# Tuning a nanobody against a DUF86 protein

The target is a DUF86 domain-containing protein from a Phycisphaerales bacterium, and the sequence used here may be just one domain of it. The site is a largely helical surface with a short loop at one edge.

Target sequence: MPHKRDDIVILADMLAFAQEVVEFVDGKSWDEYESDTQLRRAVERSVELIGEAARRISREFENSHPDIPWNKIIVQRHRLAHEYDVLDDGIIWSVAIKYVPELITQITPIIDQHTKKSDSTH

The binder is a nanobody (VHH) of 116 residues, with this starting sequence: QVQLQESGGGLVQAGGSLRLSCAASGNISSLSVMGWYRQAPGKEREFVAGITSNGPFYADSVKGRFTISRDNAKNTVYLQMNSLKPEDTAVYYCAAVGKKKPKNYWGQGTQVTVSS

Predicted starting complex, target first:
Amino acid sequence: MPHKRDDIVILADMLAFAQEVVEFVDGKSWDEYESDTQLRRAVERSVELIGEAARRISREFENSHPDIPWNKIIVQRHRLAHEYDVLDDGIIWSVAIKYVPELITQITPIIDQHTKKSDSTH
Amino acid sequence: QVQLQESGGGLVQAGGSLRLSCAASGNISSLSVMGWYRQAPGKEREFVAGITSNGPFYADSVKGRFTISRDNAKNTVYLQMNSLKPEDTAVYYCAAVGKKKPKNYWGQGTQVTVSS
């Protein structure tokens, strides 16, 4: 399998999980999030999956896209997977409403560029 | 299908202001994030500002100078650009990201030129 094709597939997975986060918190306030255990678990899981996918991105790809905060994404996944008893709901909420939408805007053009290249559209 | 129509670009002197508009039409309920990107000559397209139902977010280079807002009744997103600098010169693109994985939408772009 070509190296670049694998990274684009991983980015598509990250985008799908990121879009889940945006959908889950759409129209929600902090108070609603804090009081809704089911919502918190859904968001936490999708944020964890973003980071799990990000760990699989090649180092070459990471180096060519330094504006994406790869280390922060991977560290957040580690905390969700291994440090659940010290999770800060406010931090996860901030990830969901600010950093995940930012990530979507960072990765979407990369995926779009790759798709249009295969169509030979100039 | 979603269509995006930008307006409001033009020529402005450094320190001046412009307001860009992006009207969305079609199946707008399928969108998750709306925002603005820009592309300067010889550079890659870069993110400027975005907005969700939870609020706005910005690239570091424009924080404090640009404000994105949304009029839900008109399905229109605005970019108020203040304290413009020559390095803000670019084609500005409205963008929207669909809720389904492979779909994103782009406007045609509007030129913003900031002269010294």
């Amino acid at each position: 399998m070509p190296h670049k094709r694998d990274d684009i597939v991983i980015l598509a997975d990250m985008l799908a999980f990121a879009q889940e986060v945006v959908e889950f918190v759409d129209g929600k306030s902090w108070d609603e999030y804090e009081s809704d255990t089911q919502l918190r678990r859904a968001v936490e899981r999708s944020v964890e999956l973003i980071g799990e996918a990000a760990r699989r991105i090649s180092r070459e790809f990471e180096n060519s896209h330094p504006d994406i905060p790869w280390n922060k994404i991977i560290v957040q996944r580690h905390r969700l997977a291994h440090e659940y008893d010290v999770l800060d709901d406010g931090i996860i909420w901030s990830v969901a409403i600010k950093y995940v939408p930012e990530l979507i805007t960072q990765i979407t053009p990369i995926i779009d560029q790759h798709t249009k290249k295969s169509d030979s559209t100039h | 299908q979603v269509q995006l129509q930008e307006s409001g670009g033009g020529l402005v002197q450094a320190g001046g202001s412009l307001r860009l508009s992006c009207a969305a039409s079609g199946n707008i309920s399928s969108l998750s994030v709306m925002g603005w990107y820009r592309q300067a000559p010889g550079k890659e397209r870069e993110f400027v500002a975005g907005i969700t139902s939870n609020g706005p977010f910005y690239a570091d280079s424009v924080k404090g100078r640009f404000t994105i807002s949304r009029d839900n009744a008109k399905n229109t997103v605005y970019l108020q650009m203040n304290s413009l600098k020559p390095e803000d010169t670019a084609v500005y693109y409205c963008a929207a990201v669909g809720k389904k994985k492979p779909k994103n939408y782009w406007g045609q772009g509007t030129q913003v030129t900031v002269s010294s």

Numbering runs sequentially along each chain and follows no antibody scheme. Every structure and binding outcome here is computed, not measured.

In the starting model, the nanobody's CDR2 meets target residues V25 to K28 and reaches P101. CDR1 and the framework rest against target I104, T105 and P109, while CDR3 spans Q19, E23, I104, T108 and D112. Each design is made from the best one so far, called the parent, and compared with it.

## Design 1: K100R

Problem: K100, in the binder's CDR3, only grazes target Q19. In which direction does K100R push binding?

Solution: Nowhere much; predicted binding stays put, and so does the parent. R100 forms a salt bridge with target E23, and binder S32 gains a hydrogen bond to Q19. The bridge may only repay the cost of drawing its charges away from water.

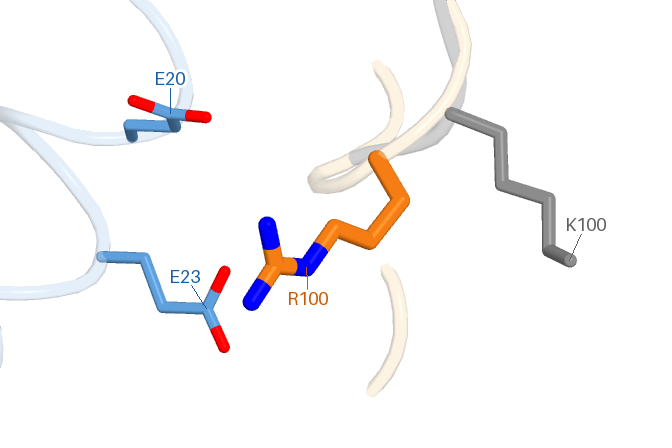
K100R near target E20 and E23, with the old side chain in gray, the new one in orange and target residues in blue. Each close-up shows one of several predicted models, with close polar atoms joined by dashes; a bond that most other predictions lack is treated as absent in the text.

## Design 2: K101E

Problem: The neighboring binder residue, K101, also just brushes target Q19. Would reversing its charge with K101E compromise the binder's hold?

Solution: Unlikely; the hold is predicted to tighten, and this becomes the parent. E101 has no lasting target contact. Binder S32 gains a hydrogen bond to target Q19, and a backbone hydrogen bond from binder N104 to target D112 replaces the bond from W106. Easing repulsion in a lysine-rich loop may help, but no direct contact explains the gain.

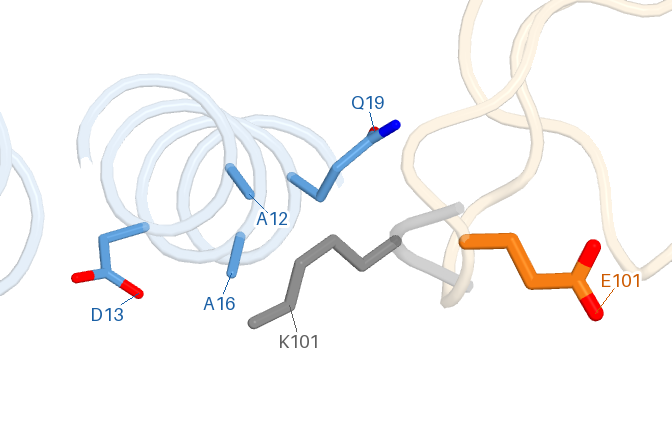
K101E with target A12, D13, A16 and Q19.

## Design 3: N104I

Problem: Binder N104, in CDR3, rests on target T108 and makes that backbone bond to D112. Does N104I give the target a stronger partner than the parent?

Solution: Yes, a stronger predicted partner, and the replacement is kept. The isoleucine lies against target T108, P109 and D112, where its hydrocarbon probably suits the threonine methyl and proline ring. Elsewhere, binder Y37 and V97 gain packing against target T105 and T108, respectively. Binder V33 slips off target I104, and binder K103 nears the like charge of target K116.

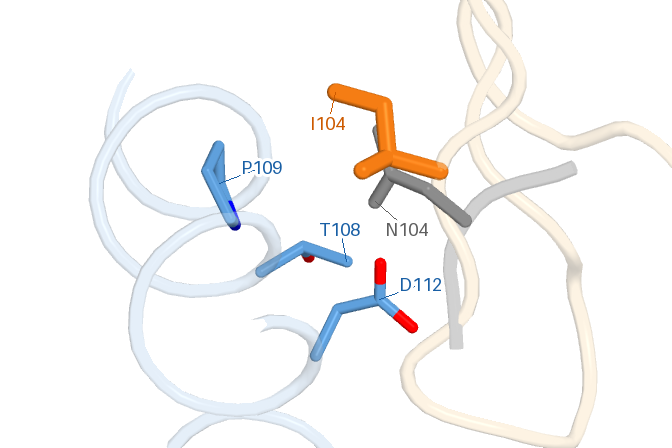
N104I beside target T108, P109 and D112.

## Design 4: V97I

Problem: Binder V97, also in CDR3, sits against target I104 and T108. What does V97I do to the interaction?

Solution: It tightens the modelled interaction, giving a new parent. The isoleucine keeps both contacts and adds target T105, suggesting that its extra carbon fills spare room. Binder K103 is no longer close to target K116, which may also help, though binder I104 loses its packing against P109.

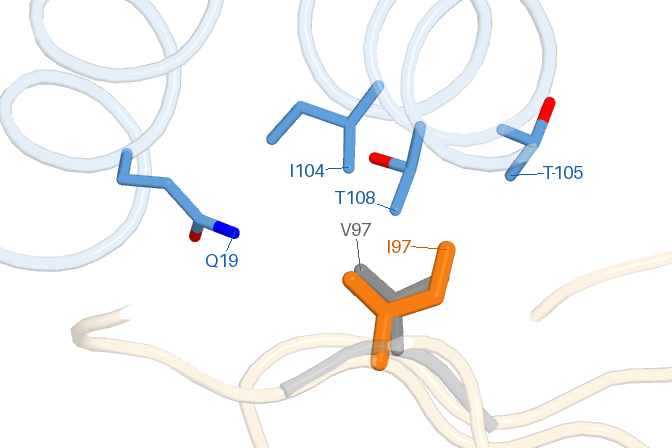
V97I among target Q19, I104, T105 and T108.

## Design 5: V33I

Problem: In the binder's CDR1, V33 now only skims target I104 and T105. Where does V33I stand relative to the parent?

Solution: About level in predicted binding, so the parent stays. I33 settles against target P101, I104 and T105, and binder P102 picks up target L15. The added packing brings no clear benefit here.

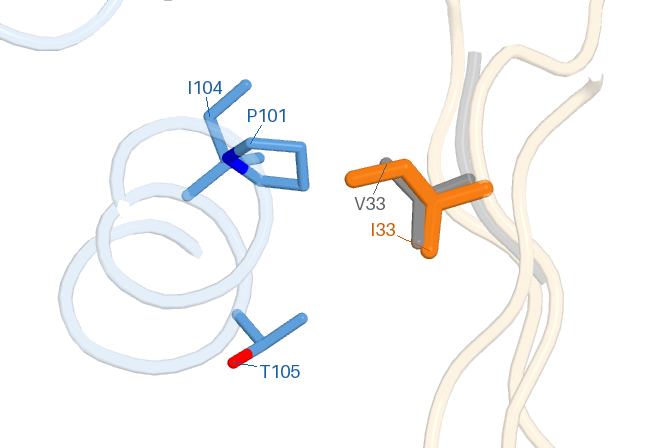
V33I facing target P101, I104 and T105.

## Design 6: K100R

Problem: In the current parent, binder K100 has no persistent target contact. Does K100R bind less or more avidly in this setting?

Solution: About equally avidly, by prediction, and it is set aside. R100 again pairs with target E23, while binder S32 loses its hydrogen bond to Q19. A trade-off is possible, although design 1 has both contacts and gains nothing either.

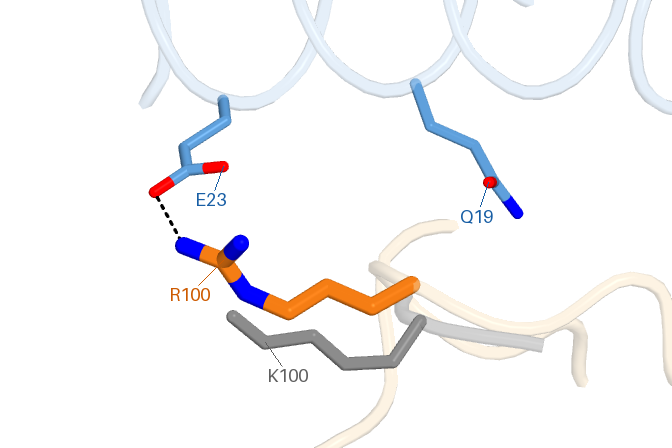
K100R with target Q19 and E23.

## Design 7: L31I

Problem: Binder L31 lies in CDR1 with no stable contact to the target. Which way does L31I move binding?

Solution: Neither way appreciably in the prediction, and the parent stands. I31 also stays off the target, so reshaping this side chain probably changes little that the target can sense.

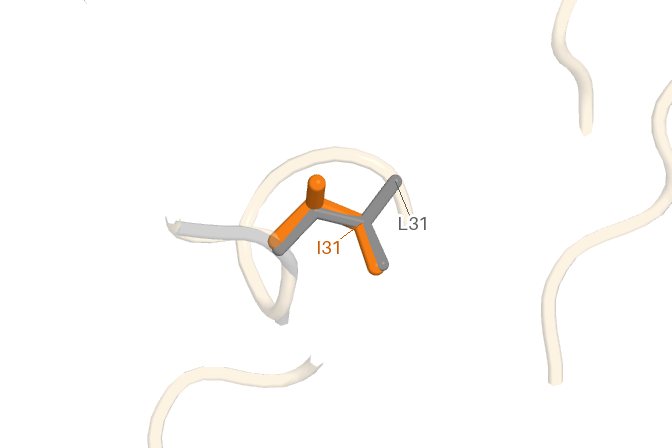
L31I, with no target residue near enough to draw.

## Design 8: V33I, G98P and K103V

Problem: Binder V33 lightly touches target I104 and T105. In CDR3, G98 makes a backbone hydrogen bond to target Q19, and K103 grazes target T108 and D112. Would V33I, G98P and K103V together weaken the hold?

Solution: Probably not; the computed hold tightens, and all three pass into the new parent. I33 presses on target P101, I104 and T105. P98 only brushes Q19, which now bonds to the backbone of binder E101, and V103 remains at the fringe of T108 and D112. Binder I104 regains target P109, while binder S32 loses its bond to Q19 and binder P102 leaves target I111.

Proline restricts the backbone and may hold CDR3 in a useful shape. Still, no single replacement can take the credit, and V33I alone makes little difference in design 5.

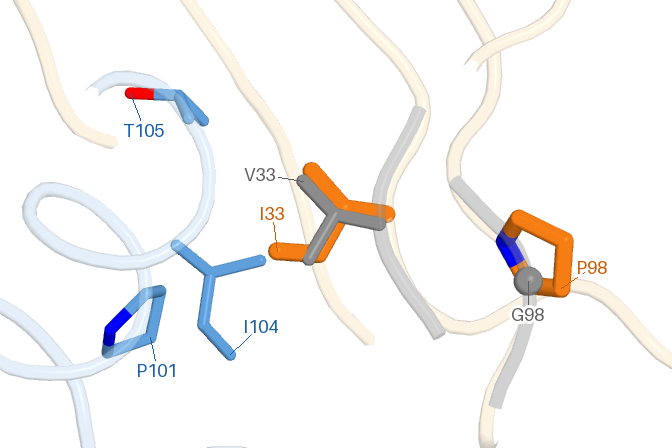
V33I and G98P with target P101, I104 and T105.

## Design 9: V103L

Problem: Binder V103 makes only glancing contact with target T108 and D112. Does V103L offer the target a stronger partner?

Solution: No, a roughly equivalent one in the model, so valine stays. Leucine is longer but touches the same pair just as lightly, suggesting a position at the margin of the interface.

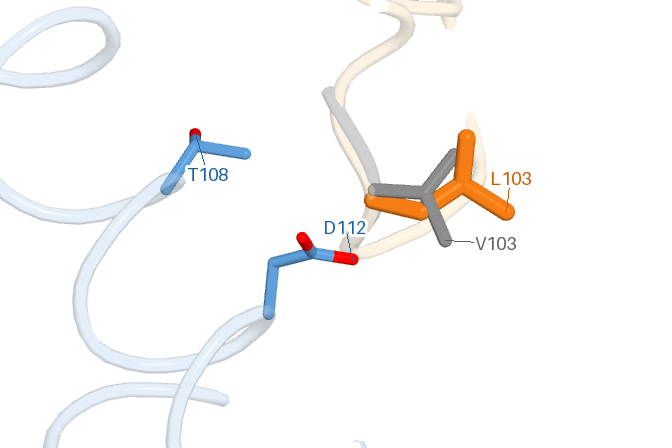
V103L near target T108 and D112.

## Design 10: E101Q

Problem: Binder E101 hydrogen-bonds to target Q19 through its backbone. What does removing its charge with E101Q do to the interaction?

Solution: Nothing notable; the predicted interaction holds, and the parent is unchanged. Q101 keeps the backbone bond, and binder K63 is no longer near the like charge of target K98. A negative charge seems unnecessary here, so the earlier gain from K101E may owe more to losing the lysine.

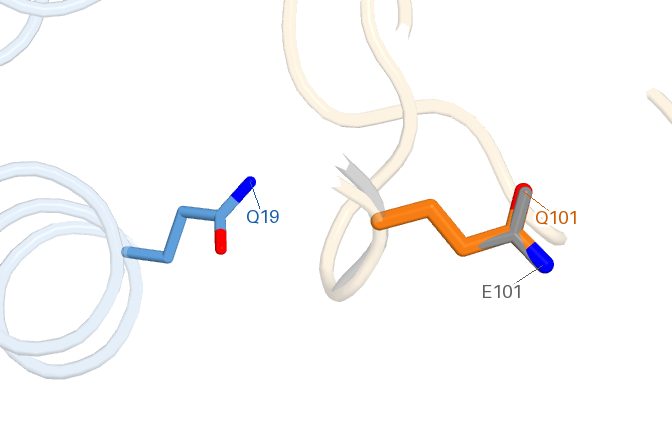
E101Q beside target Q19.

## Design 11: I104R

Problem: Binder I104 nestles against target P109 and D112. Where does I104R place the design relative to the parent?

Solution: Far behind in predicted binding, so isoleucine stays. R104 touches and hydrogen-bonds to target T108 but gives up the packing on P109 and D112, and binder I97 loses its contact with T108. No salt bridge to D112 appears. A long, charged side chain probably disrupts a patch that compact hydrocarbon fits well.

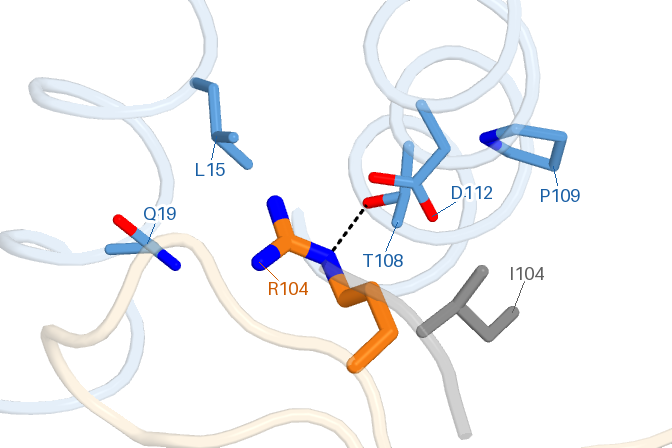
I104R with target L15, Q19, T108, P109 and D112.

## Design 12: K100S

Problem: In this parent, binder K100 forms a salt bridge with target E23. Does the K100S variant bind less or more avidly?

Solution: It is expected to bind about equally, and the parent remains. The short serine loses the bridge and merely brushes target Q19, while binder K63 again parts from target K98. The bridge appears to be worth little.

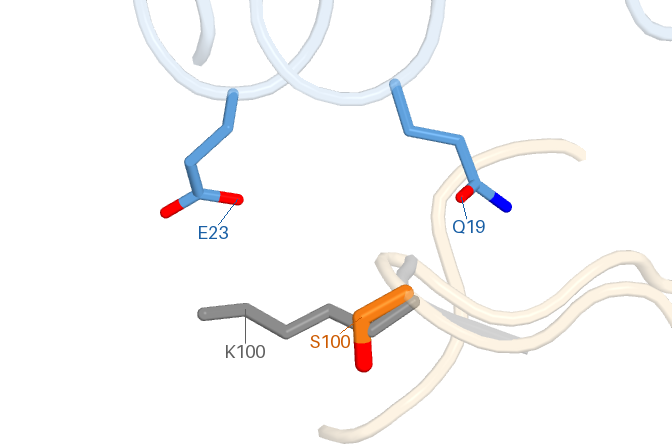
K100S near target Q19 and E23.

## Design 13: K100Q

Problem: Glutamine keeps much of the reach of binder K100 without the charge that pairs with target E23. In which direction does K100Q shift binding?

Solution: Computed binding stays about where it is, and lysine is retained. Q100 only skims target Q19 and E23, further suggesting that the charge pair is dispensable.

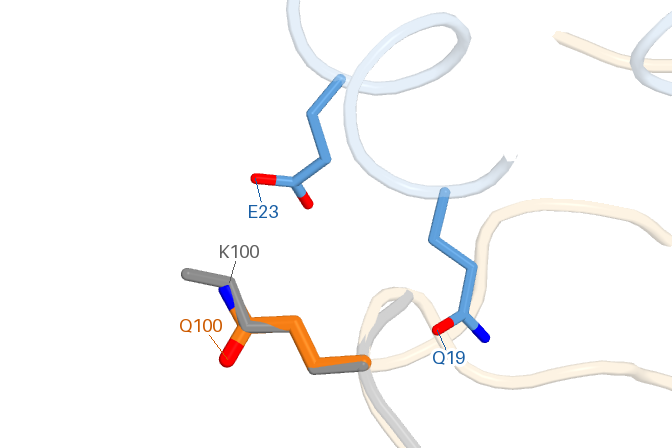
K100Q alongside target Q19 and E23.

## Design 14: S53R

Problem: In the binder's CDR2, S53 hydrogen-bonds to target D26 and the backbone of G27. Is S53R likely to compromise the hold?

Solution: Unlikely; the predicted hold is much the same, and the parent carries on. R53 lies against both residues and forms a salt bridge with D26, which plausibly makes up for the serine's lost bonds.

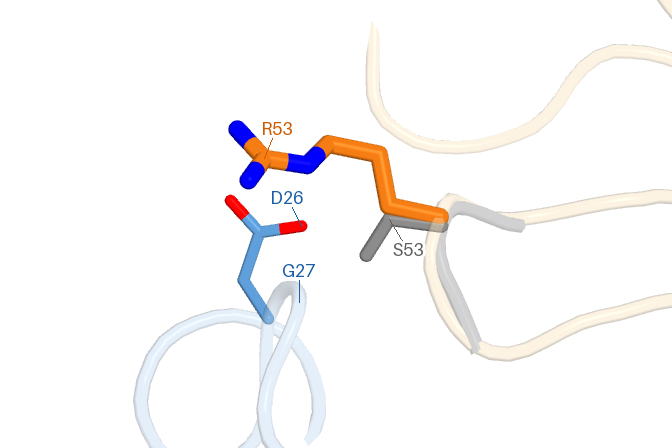
S53R at target D26 and G27.

## Design 15: S53T

Problem: S53T adds a methyl group to the binder serine that bonds with target D26 and G27. Does it make a stronger partner?

Solution: No, the prediction is for a comparable one, so serine stays. Threonine also carries a hydroxyl and preserves both hydrogen bonds, while its methyl apparently finds nothing useful to do.

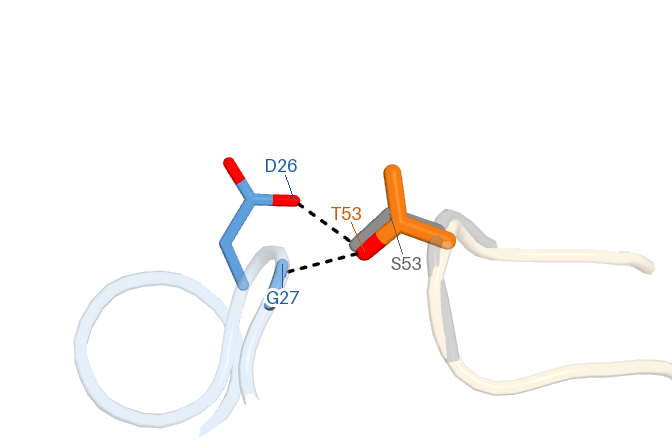
S53T next to target D26 and G27.

## Design 16: N54T

Problem: Binder N54, in CDR2, hydrogen-bonds to the backbone of target V25 and K28 and leans on target V25 and I97. How does N54T affect the interaction?

Solution: The modelled interaction holds about steady, with no change of parent. T54 keeps the packing but loses the hydrogen bonds. Those bonds may offer little advantage over bonds to water.

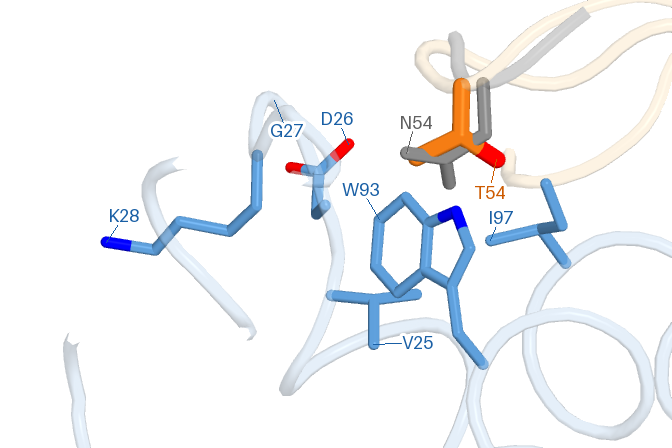
N54T among target V25, D26, G27, K28, W93 and I97.

## Design 17: K100R

Problem: Binder K100 already pairs with target E23, unlike in the earlier tests of arginine. Where does K100R stand against this parent?

Solution: Roughly level in computed binding, and it is not adopted. R100 makes the same salt bridge, consistent with a position that tolerates quite different polar side chains.

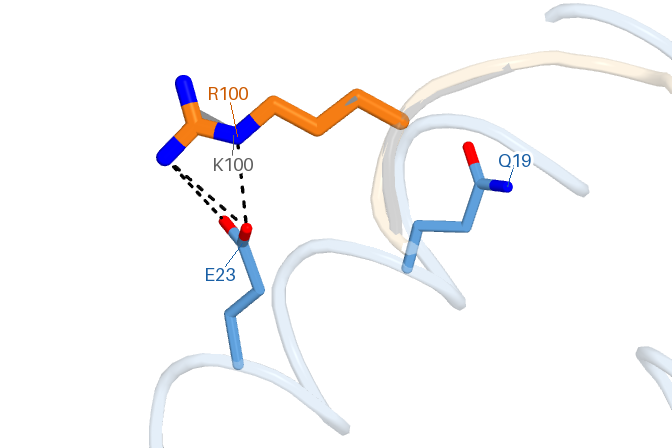
K100R shown with target Q19 and E23.

## Design 18: Y58F

Problem: Binder Y58, in CDR2, scarcely reaches target E102. Does Y58F bind less or more avidly than the parent?

Solution: About equally avidly in the prediction, so tyrosine stays. F58 has the same faint contact, and the missing hydroxyl seems to matter little.

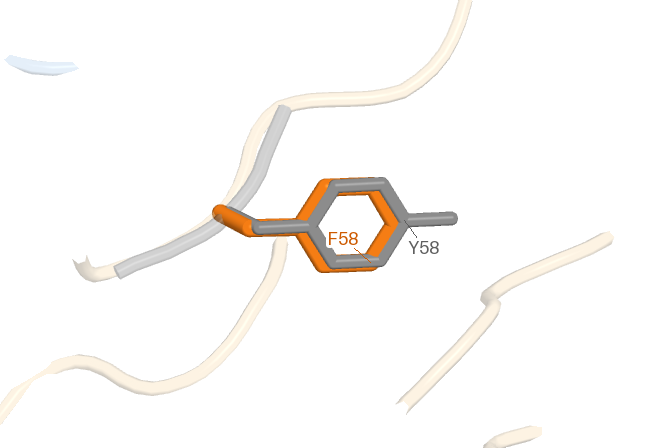
Y58F, with no target residue close enough to show.

## The best design

The best overall is design 8, which carries V33I, V97I, G98P, K101E, K103V and N104I. Its predicted binding is far better than that of the starting nanobody, and its interface is modelled with confidence.

Final sequence: QVQLQESGGGLVQAGGSLRLSCAASGNISSLSIMGWYRQAPGKEREFVAGITSNGPFYADSVKGRFTISRDNAKNTVYLQMNSLKPEDTAVYYCAAIPKKEPVIYWGQGTQVTVSS

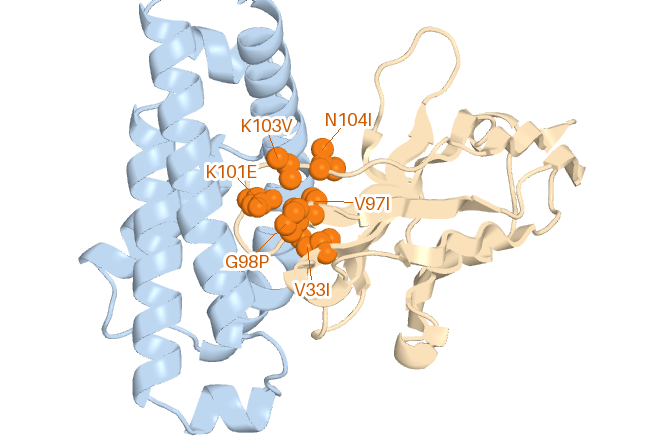
The whole final complex, with the target in pale blue, the binder in pale orange and side chains that differ from the start as orange spheres.

## What this target wants from a binder

The predictions favor compact, nonpolar packing along the target's helical stretch from P101 to D112. Isoleucine at binder positions 97 and 104 has the clearest support, since each improves predicted binding as a single replacement. Binder I33, T52 and the aromatic Y37, F47 and F57 cover more of this surface, though the last four are never varied. I33, P98 and V103 show a benefit only as a group.

Around that patch, the predictions accept a range of polar side chains. Binder position 101 does better with glutamate than lysine, and glutamine serves about as well as glutamate. Facing the target's loop, binder position 53 takes serine, threonine or arginine, and position 54 takes asparagine or threonine. The salt bridge from binder position 100 to target E23 is optional, and conservative replacements at binder positions 31, 58 and 103 bring no clear gain.

The main thing to avoid is arginine at binder position 104, where a new hydrogen bond comes with lost packing and a large predicted penalty. On that part of the target, the predictions favor a snug, branched hydrophobic side chain.